A protein surface that mixes oily and charged side chains poses a double problem: a binder must cover the first kind without burying the second unpaired. The target here, dynein light chain from Digenea, offers such a surface, and the binder is a nanobody.

Target sequence: MLQESNQKEYLQSDMNGQMRRTVLELCGEAFRLFRVEKDIASYVREGMRTQYPGIWHCIVGEKFGSAVSYESNTFINFYFDRYGILLFKAG

Starting nanobody: QVQLVESGGGLVQAGGSLRLSCAASGSISSFGYVGWYRQAPGKQREVVATSIRGMSPGYADSVKGRFTISRDNDKNTVDLQMNNLKPEDTADYYCRAARGPSAYSGNNYWGQGTQVTVSS

Co-folded model of the target and the binder:
Amino acid sequence: MLQESNQKEYLQSDMNGQMRRTVLELCGEAFRLFRVEKDIASYVREGMRTQYPGIWHCIVGEKFGSAVSYESNTFINFYFDRYGILLFKAG
Amino acid sequence: QVQLVESGGGLVQAGGSLRLSCAASGSISSFGYVGWYRQAPGKQREVVATSIRGMSPGYADSVKGRFTISRDNDKNTVDLQMNNLKPEDTADYYCRAARGPSAYSGNNYWGQGTQVTVSS
């Protein structure tokens, strides 16, 4: 399901449905608890790493370009509120 | 095996203070994640504060500035100091702990809860 905003609609992912639901739940908690982008990214990355073993990376910011290589079925890039979130497994 | 026990709940008038404590049967310092949650009647359980090793404390907006989470290694507890309490803070309060830095690890534990009632 695409995430809606007044200014941007963006979702790019090859994750399965369960993994996407996990990401959204982690993001919901992270934005409830933290406001600094680094803390939000740390919370989400650690949550993913404990449920899906491997080396995970997460970037959170309002505006950024990105180009990354990632393991199949582990990539998501979307907006949550006004923040862009890039999360993937690589390593 | 691991047991978490909350204490410090009770009845308090609006504007008052309470201090909740979460004690573990083992060392609380072995848990990278400790969070305080609450559940008001008819509502879903929600996280209100977190103490995660290596991160600043996290707080829900509804309690920020009024609640403070802290670890007390001498008493082997993770405490929630609740100041300027409001009737909206009335709920069962639960401690949750996990060995790793996330609540979503498979090895996490819940306490049985302590009731906080804030009268107007």

Every structure and outcome below is a computer prediction, and none comes from an experiment. Residues are numbered sequentially along each chain, not by an antibody scheme. Changes are always in the binder, whose variable loops are CDR1, CDR2 and CDR3.

## G58M

Problem: What happens when CDR2 glycine 58 becomes methionine?

Solution: G58M scores below the starting design, which remains the running best. Neither can be placed reliably on the target, so contacts offer no explanation.

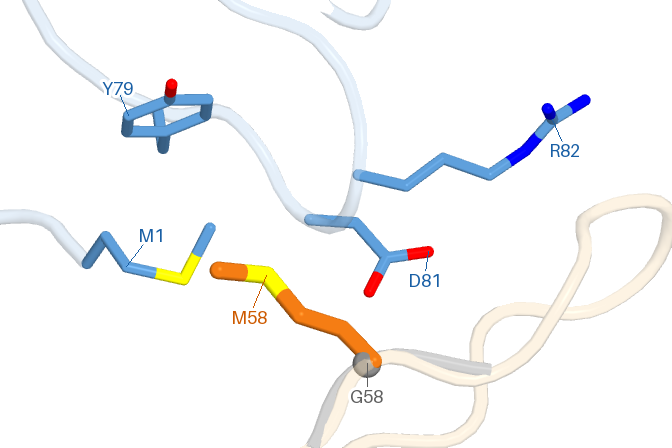
G58M near target M1, Y79, D81 and R82, with the old binder overlaid on the new pose (old side chain gray, new orange, target residues blue). These views use one predicted model apiece and draw its polar contacts as dashes; the description keeps to bonds found in a majority of the models.

## M55Y

Problem: How does an aromatic ring compare with methionine in CDR2?

Solution: M55Y comes out behind in the prediction and is dropped. The binding mode is still uncertain, and so is the cause.

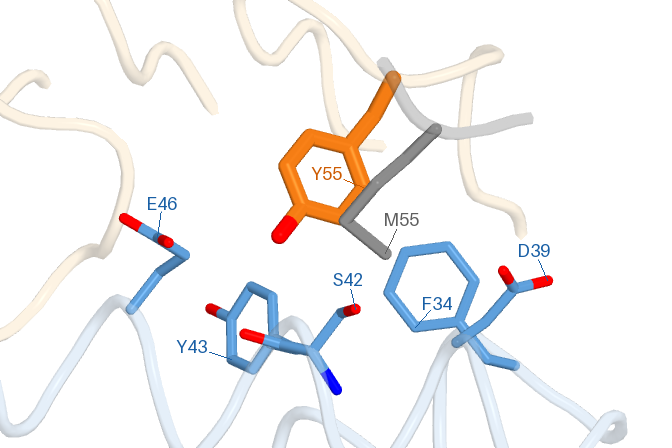
M55Y with target F34, D39, S42, Y43 and E46.

## S105R

Problem: What does a long, positive arginine do in place of a CDR3 serine?

Solution: S105R scores far above the start and becomes the running best. The nanobody now has a credible placement, yet R105 makes no consistent target contact, so direct interactions do not explain the gain.

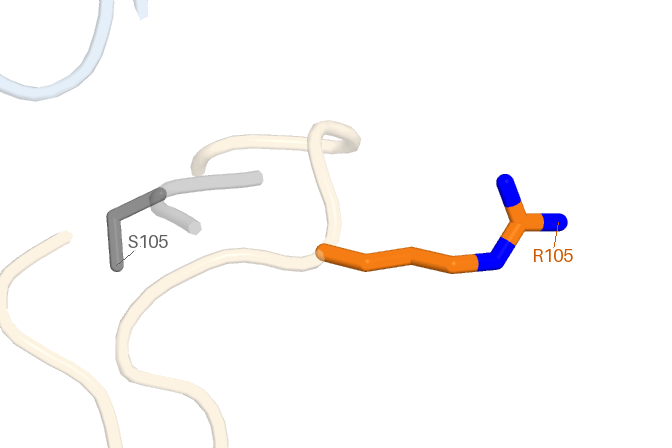
S105R, with the old binder overlaid on the new pose and no target residue close enough to draw.

## Y59A

Problem: Does removing the ring of CDR2 tyrosine 59 matter?

Solution: Y59A leaves predicted affinity about level and is not kept. Both residues hydrogen-bond through their backbone to that of target L33, which probably makes the ring dispensable.

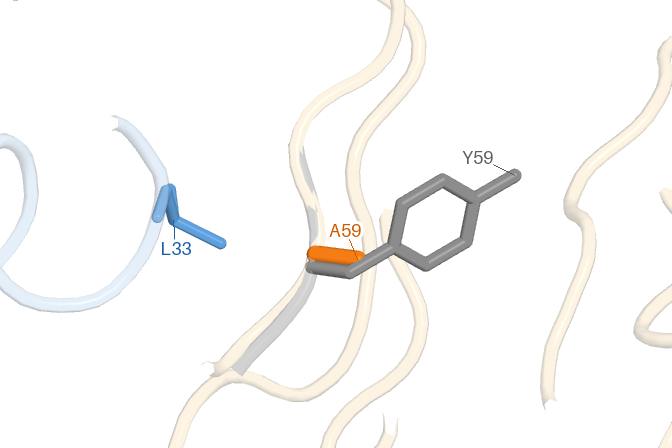
Y59A beside target L33.

## G58L+Y59I+A103I

Problem: How do branched hydrophobic residues fare across CDR2 and CDR3?

Solution: G58L+Y59I+A103I is predicted to bind far more weakly. In the running best, G58 grazes target L33 and F34, Y59 makes its backbone bond, and A103 brushes target E25 and Q51. The mutant has no reliable placement, and no single change can be blamed.

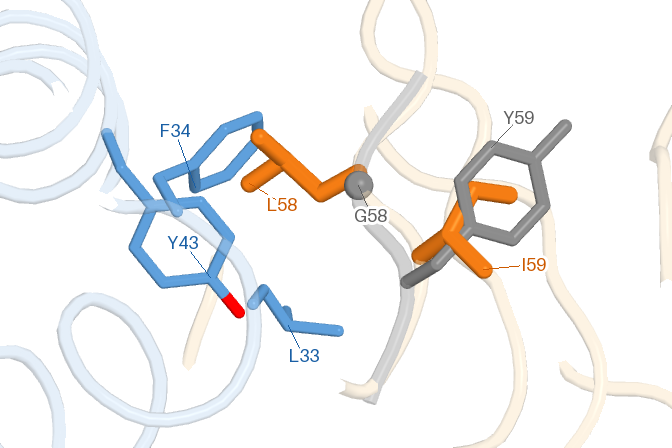
G58L+Y59I overlaid on the earlier pose, near target L33, F34 and Y43.

## R99K

Problem: Are arginine and lysine interchangeable at CDR3 position 99?

Solution: R99K roughly ties with the running best, so arginine stays. Lysine keeps the charge and rests against target T50, which arginine only skims, but the closer contact brings no evident benefit.

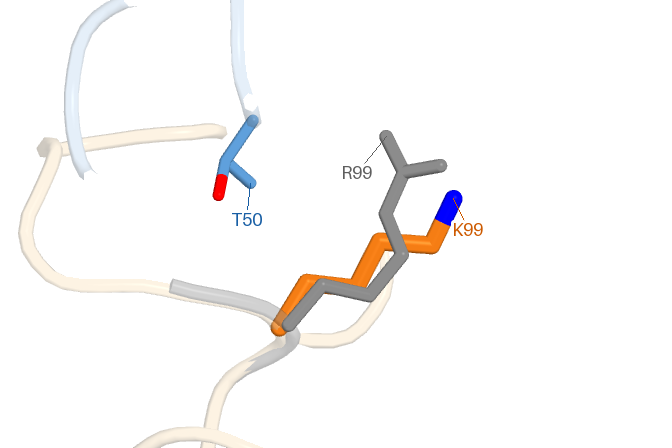
R99K beside target T50.

## M55N+G58L+Y59I

Problem: What if CDR2 takes a polar asparagine and two branched side chains?

Solution: With M55N+G58L+Y59I the modelled interface deteriorates sharply, leaving no dependable pose. Binder M55 lies against target F34, D39, S42 and Y43, and the shorter asparagine may cover those rings poorly. However, the other two changes also appear in an earlier large loss, so M55N need not be the cause.

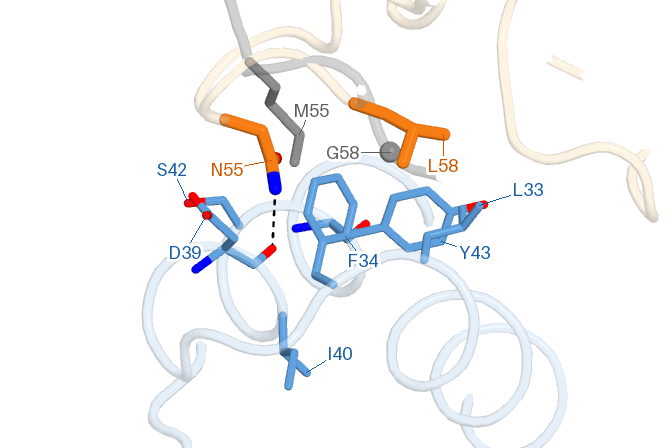
M55N+G58L with target L33, F34, D39, I40, S42 and Y43.

## G58A+Y59W+Y104S

Problem: What follows from adding bulk to CDR2 while trimming CDR3?

Solution: G58A+Y59W+Y104S scores far below the running best. The pose shifts: A58 meets target F34, W59 lacks the backbone bond to target L33, and position 104 trades packing on target Q51 for a hydrogen bond to Q18.

Binder Y33 and Y37 gain hydrogen bonds, but binder T50 leaves target L33, and binder M55 leaves target F34 and S42. The new polar contacts apparently cannot replace that packing.

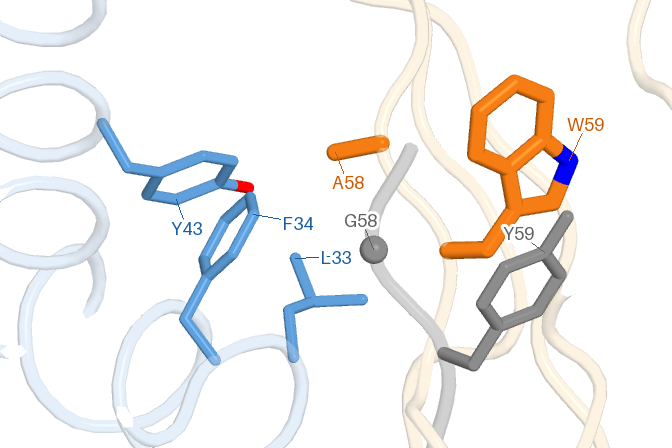
G58A+Y59W with target L33, F34 and Y43.

## S102F

Problem: How does phenylalanine compare with serine at CDR3 position 102?

Solution: Predicted affinity is lower for S102F. Serine hydrogen-bonds to target Q51, whereas phenylalanine finds no lasting partner. The pose shifts and binder P101 comes off target Y43 and G47, which may outweigh new hydrogen bonds from binder Y33 and Y37.

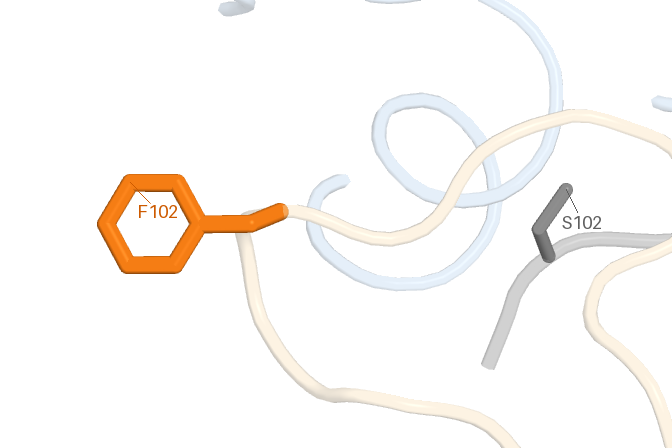
S102F, with the old binder overlaid on the new pose and no target residue within drawing range.

## G58W

Problem: What does the largest side chain do at CDR2 position 58?

Solution: G58W comes out far behind in the prediction, with no trustworthy placement. Glycine sits just against target L33 and F34, so there is probably too little room for tryptophan.

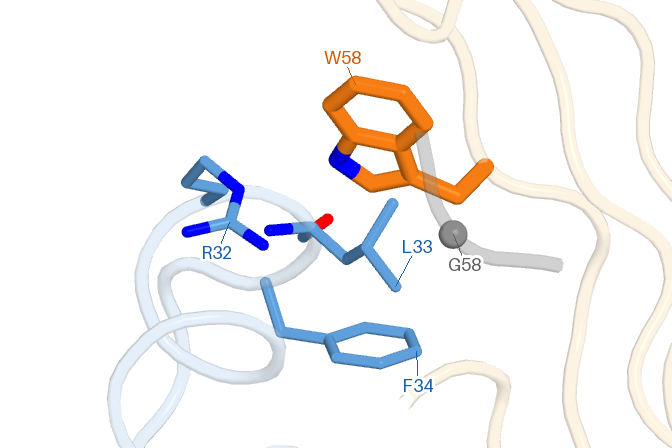
G58W with target R32, L33 and F34.

## G32K+A103P

Problem: How does a CDR1 lysine combine with a CDR3 proline?

Solution: G32K+A103P is predicted to bind much more weakly, and its pose is uncertain. Binder G32 has no regular target partner and A103 only grazes target E25 and Q51, so the old contacts explain little. Either change could alter a loop's shape.

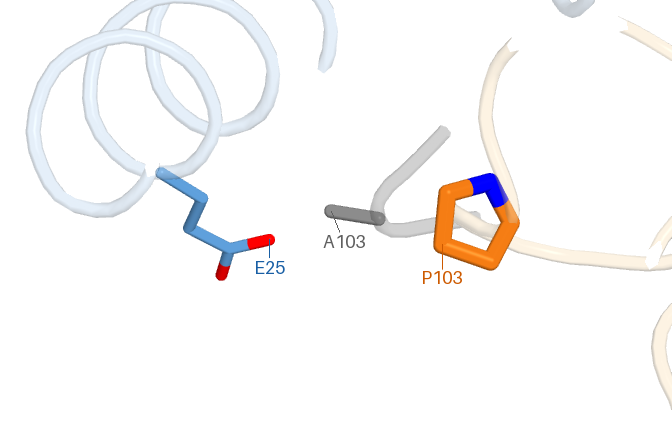
A103P overlaid on the earlier pose, near target E25.

## Y33M+G58F+Y104N

Problem: What if CDR1 and CDR3 each give up a ring while CDR2 takes one?

Solution: Y33M+G58F+Y104N scores far below the running best and cannot be placed reliably. Beforehand, Y33 brushes target Y43 and Y104 leans on target Q51. Crowding at binder position 58 would fit the G58W result, but is not isolated here.

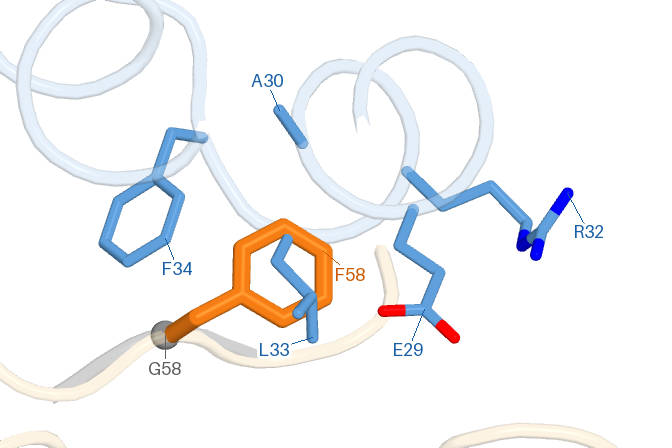
G58F overlaid on the earlier pose, near target E29, A30, R32, L33 and F34.

## Y33K

Problem: What does a positive charge do in place of CDR1 tyrosine 33?

Solution: Y33K is predicted to bind more tightly and joins S105R in the running best. A glancing contact with target Y43 gives way to a salt bridge with target E29, which framework Y37 now also hydrogen-bonds. Pairing this acid seems to outweigh losing the binder's Y59 backbone bond and some P101 packing.

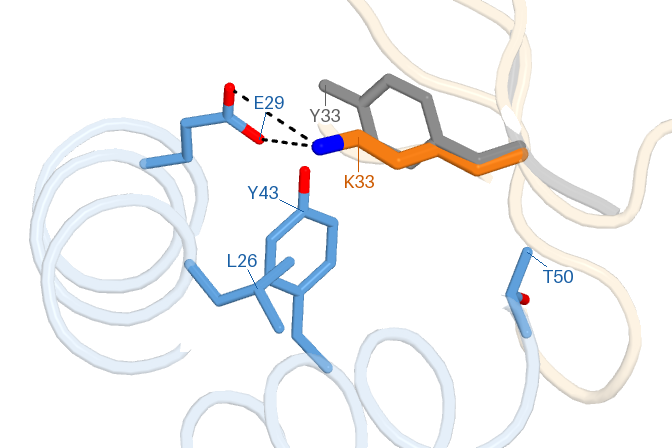
Y33K near target L26, E29, Y43 and T50, with the old binder overlaid on the new pose.

## S102D

Problem: How does a negative charge fare at CDR3 position 102?

Solution: S102D scores about the same and is not adopted. Serine now only skims target Q18, T22 and Q51, so little seems lost when aspartate holds none of them.

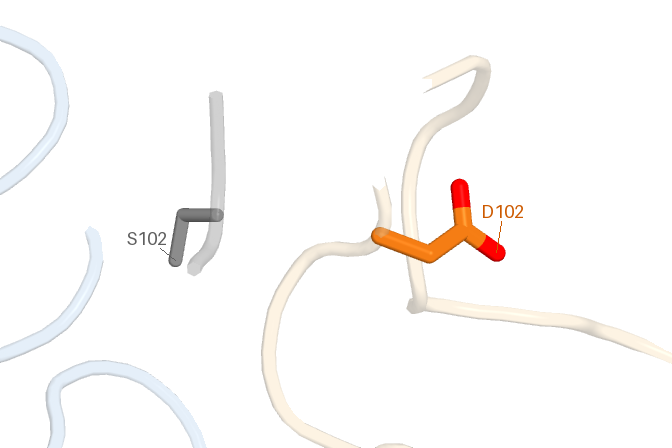
S102D, with the old binder overlaid on the new pose and no target residue near enough to show.

## G32L+G58N+P101G

Problem: What happens when CDR1 and CDR2 each give up a glycine and CDR3 acquires one?

Solution: Predicted affinity is far lower for G32L+G58N+P101G. The nanobody sits differently: L32 lies on target Y43, E46 and G47, while N58 has no stable partner. Position 101 exchanges packing on target Q51 and Y52 for a backbone hydrogen bond to E29. Altered loop flexibility may drive the rearrangement.

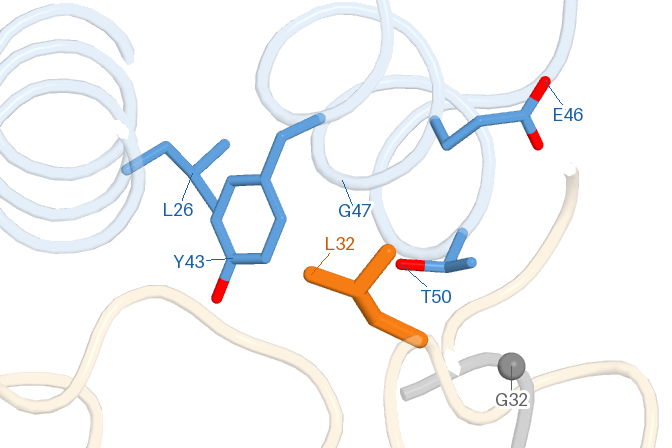
G32L with target L26, Y43, E46, G47 and T50.

## G32L+K33L

Problem: How do two neighbouring leucines fare in CDR1?

Solution: The modelled interface deteriorates with G32L+K33L. Both leucines touch the target only lightly, and the K33 salt bridge to target E29 disappears, as does that between binder R96 and target E25. Binder Y59 regains its backbone bond, but the charge pairs probably matter more.

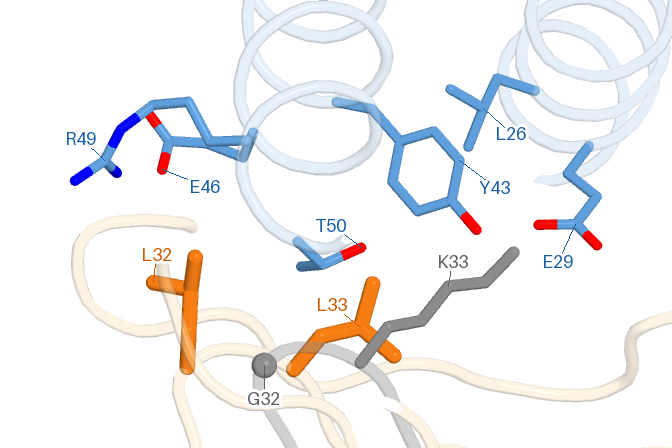
G32L+K33L with target L26, E29, Y43, E46, R49 and T50.

## A98T+R105S

Problem: What if CDR3 takes threonine at 98 and returns to serine at 105?

Solution: A98T+R105S comes out ahead in the prediction and becomes the running best. Alanine merely grazes target T50, whereas threonine settles against target T50 and Q51. Binder T50 also gains a hydrogen bond to target Y43. Neither residue at 105 holds a contact, which points toward T98, although neither change is tested alone here.

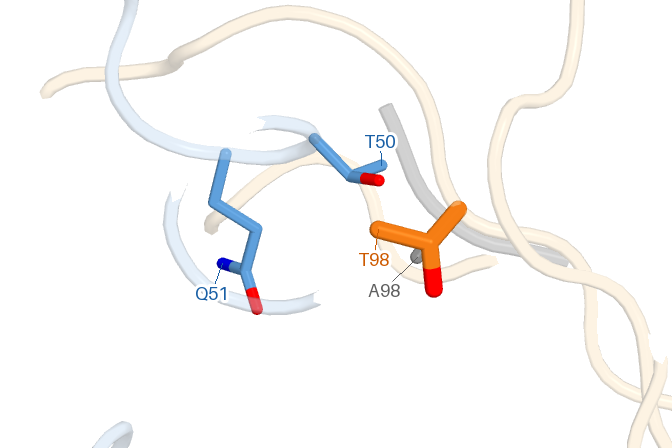
A98T with target T50 and Q51.

## M55K+A103L

Problem: What do a CDR2 lysine and a CDR3 leucine do together?

Solution: M55K+A103L scores far below the running best and has no convincing pose. Binder M55 nestles among target F34, S42, Y43 and E46, while A103 lacks a regular partner. Burying a charge beside those rings may be costly despite the nearby acid, though leucine could also contribute.

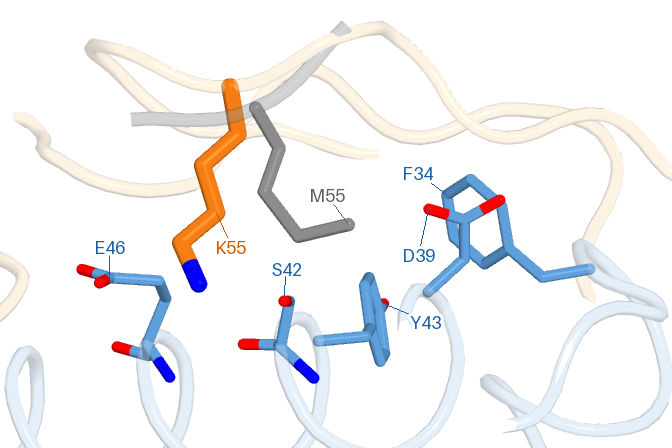
M55K overlaid on the earlier pose, near target F34, D39, S42, Y43 and E46.

## T50I+A103P+S105R

Problem: How does a CDR2 isoleucine combine with proline and arginine in CDR3?

Solution: The modelled interface improves with T50I+A103P+S105R, and all three are kept. I50 loses threonine's hydrogen bond but still covers target L33 and Y43, a natural setting for an oily group. P103 brushes target P53.

R105 now lies against target Q18 and Y52 and hydrogen-bonds to the latter. A backbone bond from binder G106 to target Q51 replaces one from binder G100 to target T50. Proline may help position the loop, but the credit cannot be divided.

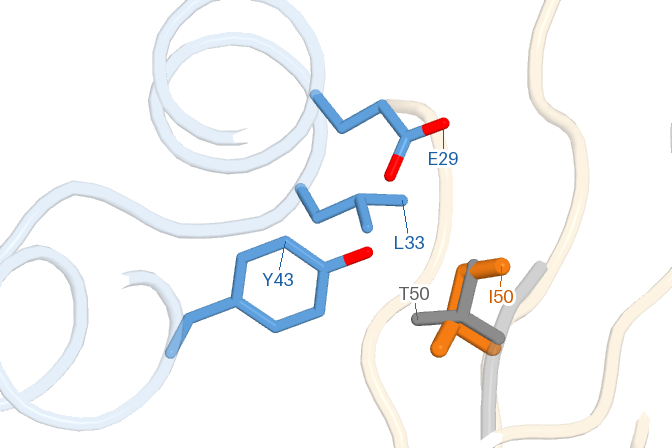
T50I with target E29, L33 and Y43.

## What this target wants

The overall best design, Y33K+T50I+A98T+A103P+S105R, scores far above the start and has a confidently predicted interface.

Final sequence: QVQLVESGGGLVQAGGSLRLSCAASGSISSFGKVGWYRQAPGKQREVVAISIRGMSPGYADSVKGRFTISRDNDKNTVDLQMNNLKPEDTADYYCRATRGPSPYRGNNYWGQGTQVTVSS

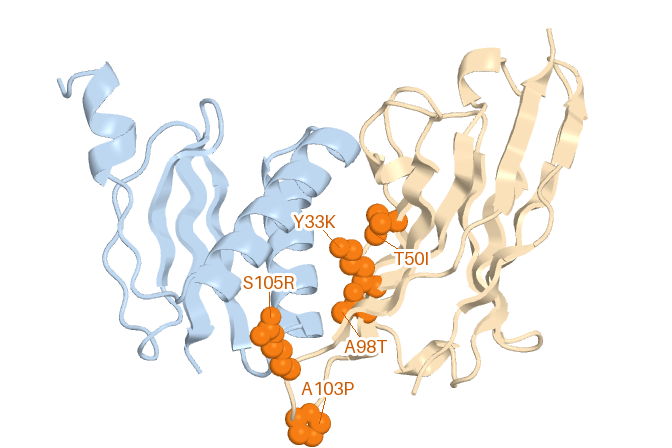
The final complex, with the target pale blue, the binder pale orange and side chains that differ from the start as orange spheres.

The predictions favor hydrophobic packing flanked by paired charges. Binder I50, I52 and M55 cover the patch formed by target L33, F34 and Y43, helped by framework V47. Positive side chains suit the target's E25 and E29: binder K33 pairs with E29 and R96 with both, while Y37 hydrogen-bonds to E29. Framework E46 and D61 pair with target R32 and R35, although of these charged binder positions only 33 is tested.

In CDR3, the favored design sets a compact T98 against target T50, P101 against target R49, a long R105 against target Q18 and Y52, and the G106 backbone against target Q51. Binder positions 59 and 99 appear more tolerant.

The predictions also favor keeping binder G58, since every mutant that replaces it falls behind. The same holds for M55 and G32, though G32 changes only in combinations. They argue against a bulky ring at 102, against removing the charge at 33, and against giving up hydrophobic packing for extra hydrogen bonds.